Design review of a minibinder for a Coemansia SCP domain-containing protein

The target was an SCP domain-containing protein from Coemansia, possibly a single domain of it.

Target sequence: MYIYYTLLFFTASVVTAVVSSDTQYDLLYSLYTMRQLQGSDVKALWSSDAANASAQALAMIINAVHFEQSALPVAIDVGSSQALVSFGSDITSALQLWSSDSASTKAIIQPKYTTTGLGNSGQYWVLVLSTN

Starting binder sequence: MEELEEKIKEKIKAFKEKVEKLLAENGYELPEEVEKEADKIADEVAEEMAKKPGSLSEEDKEEAVEFALETLLKMIALEIKRKRQ

Predicted structure:
């Protein structure tokens, strides 16, 4: 069946929406709380323009191809970084899915990560975790 | 700007070839209609990223596209593996 071909079907223009400062703040606070609870010596993550750009680019592309939502959430190793992909109508819904997924939670609490980025397009949410 | 757009298009072309290879290795084929639509969207993405003003350098934009394409390729591979099990 053609399900994988529809994943490659770029039917939408690139969305230029920017995640609001309030949404990013709520995310950083939630991530800090999760990291504190799982490892008290784990430092807070900083927002990075490069990580935000990477997360947003991925969110836009996976939204354009209508990536299968039942395959989410996933955590993908990319170089020294990880990309966590989820879906939801808002960041709270997306974060709940990541919090209930063992691979995503394991990634979030990794002490080696110092920076993060957030992207959103449609109902797709991407969190990038990086050592830079 | 014209240089950045060309570099992005080259990355998307290389990505498409990797996807075609991945699909072929698993008994799939990329239909011509899907290939044409992917090329169109790739051109639109390259143009939009190249024109986007703001704090991002051209290198940051190029790296963001590369990151996204590499990640998506891995996501496709993972989904193919899950479907074949």
């Amino acid at each position: 069946m053609y399900i994988y071909y529809t994943l490659l079907f770029f039917t939408a223009s690139v969305v230029t929406a920017v995640v609001s400062s309030d949404t990013q703040y709520d995310l950083l606070y939630s991530l800090y709380t999760m990291r504190q609870l799982q490892g008290s010596d784990v430092k807070a993550l900083w927002s990075s323009d490069a990580a935000n750009a990477s997360a947003q680019a991925l969110a836009m592309i996976i939204n354009a191809v209508h990536f299968e939502q039942s395959a989410l959430p996933v955590a993908i190793d990319v170089g020294s970084s990880q990309a966590l992909v989820s879906f939801g109508s808002d960041i709270t819904s997306a974060l709940q899915l990541w919090s209930s997924d063992s691979a995503s939670t394991k990634a979030i609490i990794q002490p080696k990560y110092t920076t993060t980025g957030l992207g959103n397009s449609g109902q797709y949410w991407v969190l990038v975790l990086s050592t830079n | 700007m014209e240089e950045l757009e060309e570099k992005i298009k080259e990355k998307i072309k290389a990505f498409k070839e990797k996807v075609e290879k991945l699909l072929a290795e698993n008994g799939y084929e990329l239909p011509e209609e899907v290939e044409k639509e992917a090329d169109k969207i790739a051109d639109e993405v390259a143009e939009e990223m190249a024109k986007k003003p703001g704090s991002l350098s051209e290198e940051d934009k190029e790296e963001a596209v590369e990151f996204a394409l590499e990640t998506l390729l891995k996501m496709i591979a993972l989904e193919i593996k899950r479907k074949r099990q």

All structures and effects on binding described here were predicted by computer, and none was measured.

Trial 1 introduced K36R/F67Y/K74R into the starting binder, and predicted affinity increased. In the binder's third helix, Y67 kept the phenylalanine's packing against target S54, V78, A83 and V128, and its hydroxyl added a hydrogen bond to target S81. R74, like the lysine, lay against target I76 and hydrogen-bonded to the backbone of target D77. Position 36 had no lasting contact in either form. The new bond may have helped, although no replacement was tested alone. All three were carried forward as the current lead.

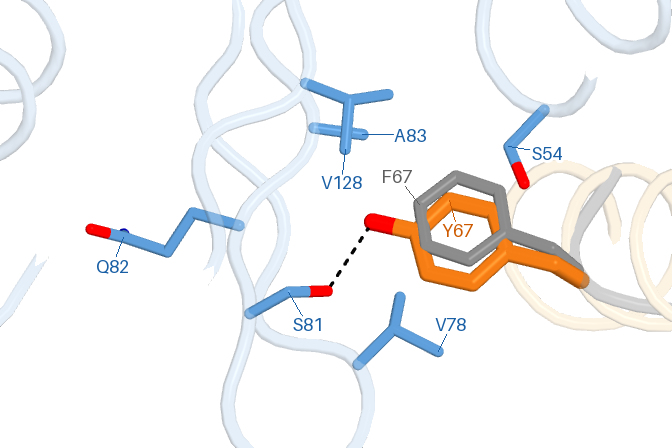
F67Y beside target S54, V78, S81, A83 and V128, with the old side chain in gray, the new one in orange and target residues in blue. Each close-up shows one of several predicted models, with close polar atoms joined by dashes; a bond that most other predictions lack is treated as absent in the text.

In trial 2, A68Y was computed to be strongly unfavorable. The binder's alanine, in the third helix, had rested against A57 and L58 on a target helix. With tyrosine there, no reliable binding arrangement emerged. A methyl group lets two helices approach closely, so the aromatic ring probably found no room. A68 was retained.

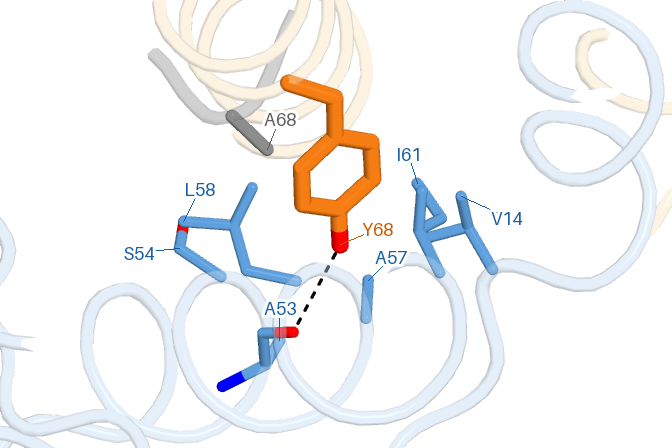
A68Y with target A53, S54, A57, L58 and I61.

Trial 3 paired I41Y with S55R, and the modelled interface deteriorated sharply. I41, in the binder's second helix, had touched target F9 and A64, whereas the tyrosine packed against target F10 and hydrogen-bonded to its backbone. In the binder's loop, S55 had hydrogen-bonded to target D49. Arginine might have formed a salt bridge there, but it only grazed target V18 as the binder moved. Either replacement could have caused the shift, and both were dropped.

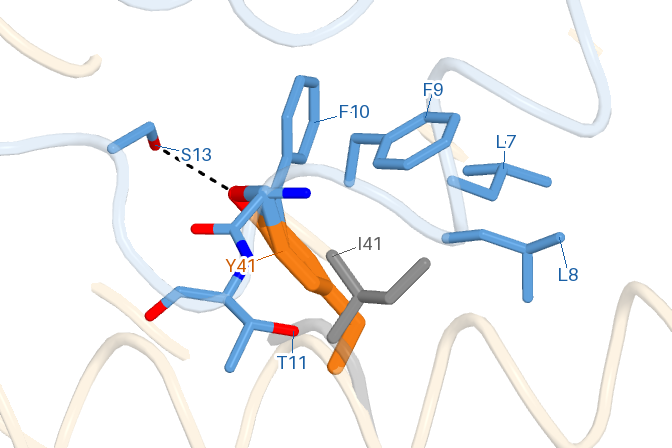
I41Y near target F9, F10 and T11, with the old binder superimposed on the new pose.

The predicted effect of A64S in trial 4 was negative. This alanine in the binder's third helix had packed against target A53 and S54, and serine kept only the A53 contact. Binder L56 also left target A50, although binder M49 reached target I61. A hydroxyl is costly to bury without a partner, which may explain why so small a change was not tolerated. The current lead stood.

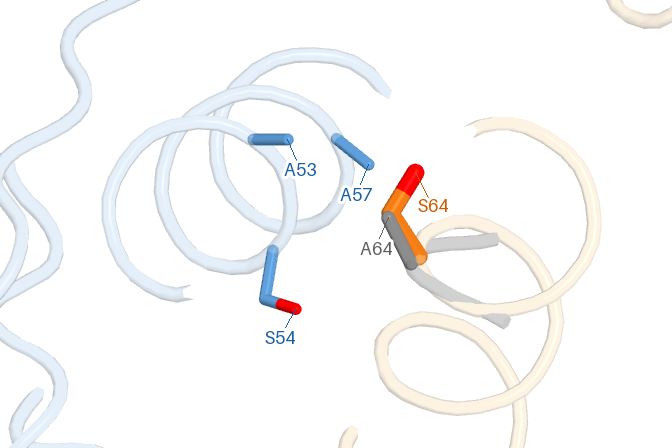
A64S facing target A53, S54 and A57.

With V34T/Y67F in trial 5, predicted affinity decreased greatly. Position 34, in the binder's second helix, exchanged target L7 for target Y5 as the binder repositioned. Phenylalanine at binder position 67 preserved the ring's packing but could not hydrogen-bond to target S81. Each replacement had a plausible cost, the first making a hydrophobic contact more polar and the second removing a bond, but their shares could not be separated. Neither was kept.

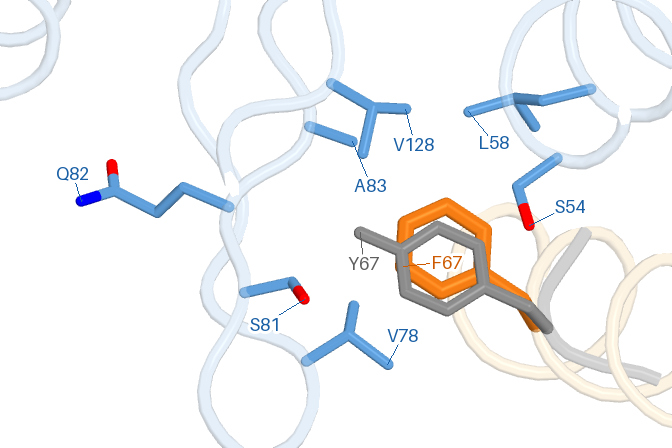
Y67F among target S54, V78, S81, A83 and V128.

Trial 6 tested L30E, which was computed to be unfavorable. The leucine, in a binder loop, had no persistent target contact. Glutamate touched target Y4 and binder Y28 reached target M1, while binder I41 lost target F9. These exchanges did not clearly explain the decline, and L30 stayed.

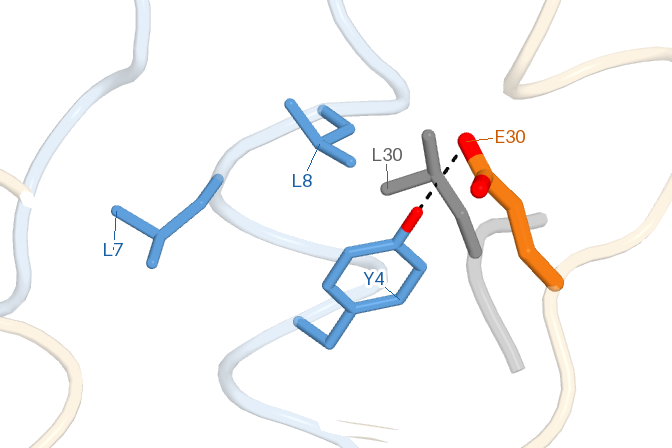
L30E near target Y4, L7 and L8.

For E33D/E48D/E79D in trial 7, the predicted effect was strongly negative. Each replacement shortened an acidic side chain on a binder helix. Position 33 remained out of contact, position 48 lost its packing on target M60, and D79 sat close to the like charge of target E68, which the glutamate had only brushed. The binder shifted, and its S55 and L56 lost their links to target D49 and A50, respectively. Repulsion and lost packing may both have contributed, and the set was discarded.

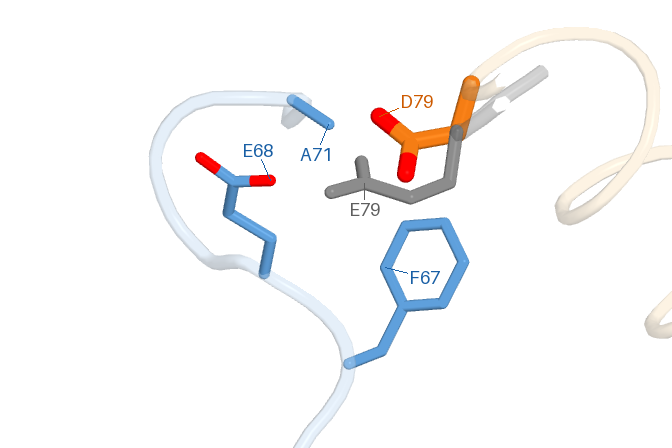
E79D with target F67, E68 and A71, the old binder overlaid on the new pose.

Trial 8 combined R74K/M75V/I76F in the binder's third helix, and the modelled interface deteriorated severely, leaving no dependable pose. M75 had reached into a hydrophobic patch of target I62, F67, V74, I76 and V85, which a short, branched valine would struggle to fill. Lysine at binder position 74 had earlier made the same contacts as arginine, so it was a less likely cause. Binder I76 had only skimmed target F67, and added bulk there could also have interfered. The current lead was unchanged.

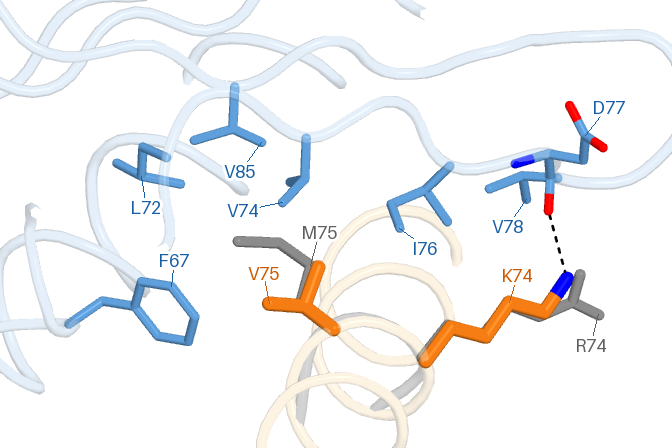
M75V and R74K with target F67, V74, I76, D77 and V85.

Predicted affinity increased with K13L in trial 9. Neither residue at this position in the binder's first helix made a lasting target contact. Elsewhere, binder I41 lost target F9 and binder M75 lost target I62, so the contacts did not account for the gain. Leucine may have stabilized the binder's own fold. The replacement joined the current lead.

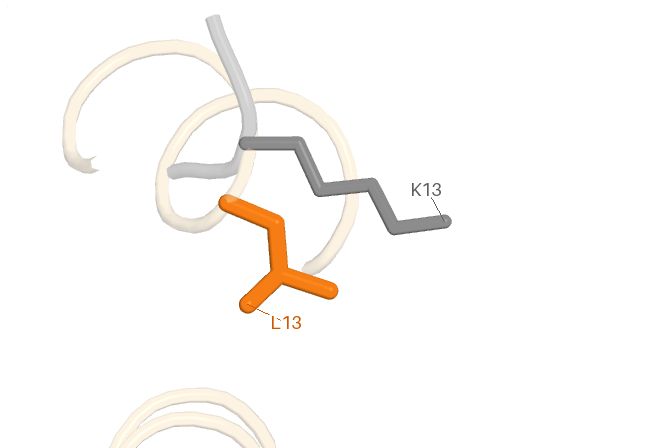
K13L, with no target residue near enough to be drawn.

In trial 10, V34F/E44D/M75A was computed to be highly unfavorable. Binder position 34 packed against target V65 before and after, and position 44 had no stable contact either way. The clearest change was at binder position 75, where alanine kept target F67 and I76 but gave up L58, V74 and V85. As in trial 8, shortening the methionine coincided with a large decline, suggesting that its reach mattered, though it was never replaced alone. None of the three was adopted.

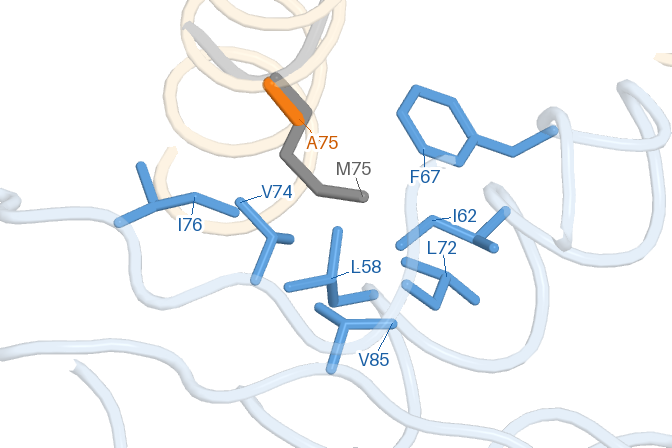
M75A beside target L58, F67, V74, I76 and V85.

Trial 11 made the single replacement L56A, and the modelled interface deteriorated. The leucine in the binder's loop had packed against target D49 and A50, while alanine made only glancing contact with target A53. Binder I41, V45 and E70 also lost contacts, although binder M49 and L69 reached target I61. Leucine apparently supplied the reach needed to seat this loop on the target helix, and it was retained.

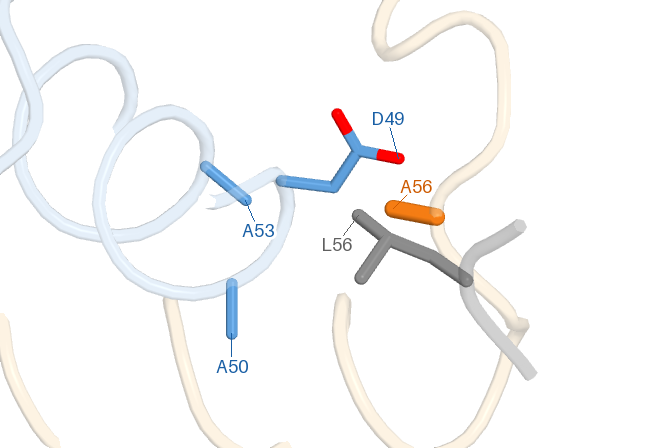
L56A with target D49, A50 and A53.

The predicted effect of E48V/L78R in trial 12 was positive. In the binder's second helix, valine kept the contact with target M60, offering a nonpolar partner in place of a charged one. In the third helix, L78 had only grazed target V74 and I76, whereas the longer arginine packed against V74. Binder R74 also gained target V78. Binder Y67 lost its hydrogen bond to target S81, so an improvement did not require that bond. Both replacements entered the current lead, their separate contributions unresolved.

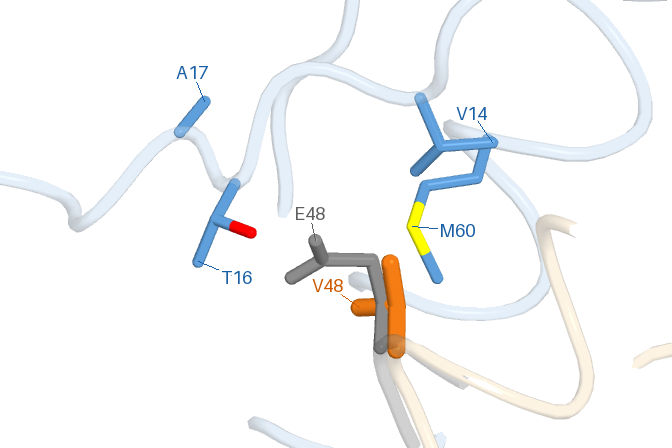
E48V near target V14, T16, A17 and M60.

In trial 13, L56F made predicted affinity decrease steeply. The binder's loop residue moved from target D49 and A50 to N52 and A53, and the whole binder shifted. Its second helix lost contacts with target I61, A64 and V65, while its L69 and L72 picked up target I61 and its Y67 regained the bond to target S81. Together with trial 11, this suggested a size preference, with alanine too short and phenylalanine too bulky. L56 remained.

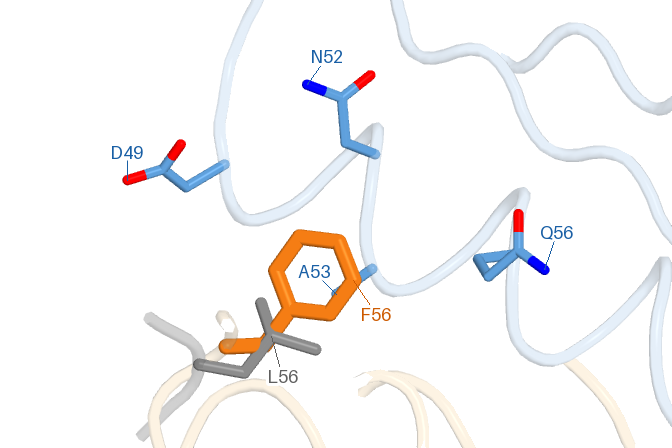
L56F beside target D49, N52 and A53, with the old binder laid over the new pose.

Trial 14 brought in I41R/E44Q/I76T, and the modelled interface deteriorated markedly. Binder position 41 left target A64 for F10, Q44 lost the glutamate's faint contact with target A12, and T76 brushed target F67 much as isoleucine had. The binder shifted, its V34 and V45 releasing target V65 and I61. As in trial 3, a larger, more polar residue at position 41 accompanied a displaced pose, hinting that a compact hydrophobic one fitted better. The set was not kept.

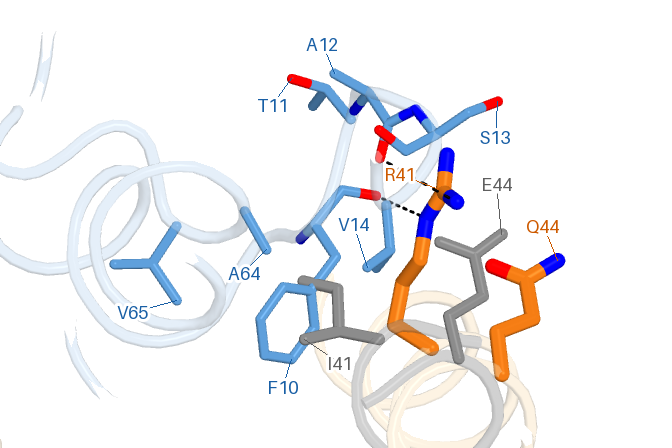
I41R and E44Q with target F10, A12, A64 and V65.

With Y67F/T71I in trial 15, predicted affinity was essentially unchanged. Binder F67 matched the tyrosine's packing on target S54, V78, S81 and V128, and the current lead had no S81 hydrogen bond left to lose. One helical turn along, I71 kept the threonine's contacts with target L58 and I76 and added V78 and A83, without net benefit. Unless the two effects cancelled, the ring at position 67 mattered more than its hydroxyl. The current lead was retained.

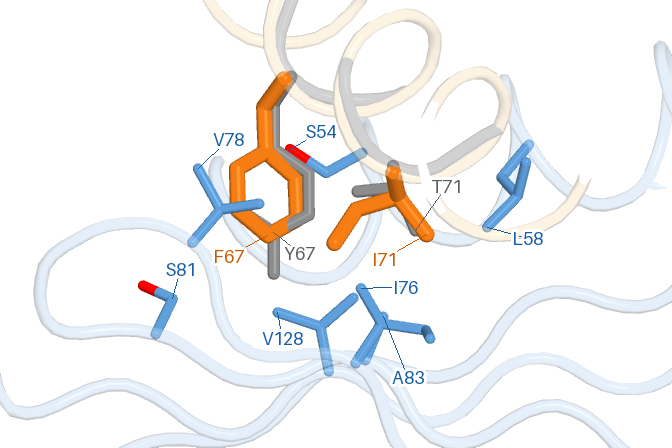
Y67F and T71I with target S54, L58, I76, V78, S81 and A83.

Trial 16 applied A64I/L72Y/R78E to the binder's third helix and was computed to be very unfavorable. I64 touched target A53 and S54 as alanine had, Y72 extended from target F67 onto I61, I62 and V65, and E78 lost the packing on target V74, only grazing target I76. The binder moved, its V45 losing target I61 and its M49 losing target A53. The added bulk may have wedged the helices apart, though no single replacement could be blamed. All three were dropped.

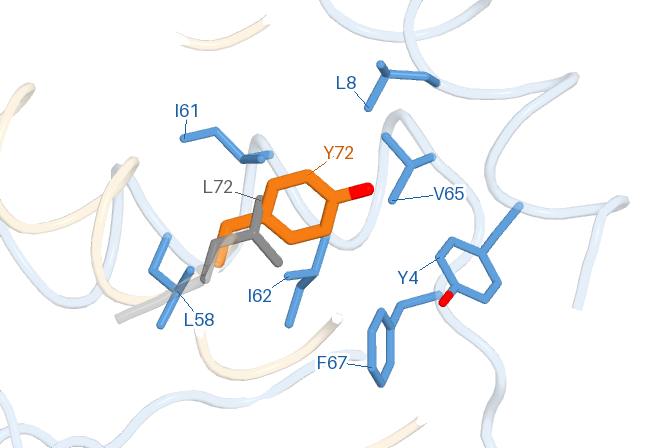
L72Y among target I61, I62, V65 and F67.

The best design overall came from trial 12 and carried K13L/K36R/E48V/F67Y/K74R/L78R. Its predicted affinity was much higher than that of the starting binder, and its interface was modelled with confidence.

Final binder sequence: MEELEEKIKEKILAFKEKVEKLLAENGYELPEEVEREADKIADEVAEVMAKKPGSLSEEDKEEAVEYALETLLRMIAREIKRKRQ

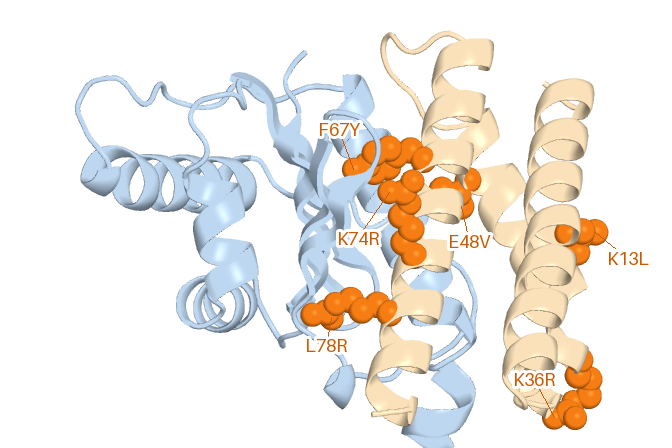
The whole final complex, with the target in pale blue, the binder in pale orange and the side chains that differ from the start as orange spheres.

Overall, the predictions favored a closely fitted, mainly hydrophobic interface centered on the binder's third helix. They favored alanine at binder positions 64 and 68, facing target A53, S54, A57 and L58, and an aromatic ring at 67, against target S54, V78, S81 and V128. Threonine or isoleucine appeared acceptable at 71. The best models had L72 on target F67, the long, flexible M75 in the patch of target L58, F67, V74, I76 and V85, and arginines at 74 and 78 along the target's V74 to V78 strand, with R74 bonded to the D77 backbone.

In the binder's second helix, the predictions favored nonpolar residues, with V34, I41, V45, V48 and M49 covering the target helix from A53 to V65. In the loop, they favored leucine at 56 against target D49 and A50, alongside S55 bonded to D49. Single replacements argued against a hydroxyl at binder position 64, a large ring at 68, a much smaller or bulkier residue at 56, and glutamate at 30. Combined replacements argued more tentatively against shortening M75, placing large polar residues at 41, or bringing an acid close to target E68. Additional contacts alone did not reliably improve predicted binding, and every trial that displaced the binder fared much worse.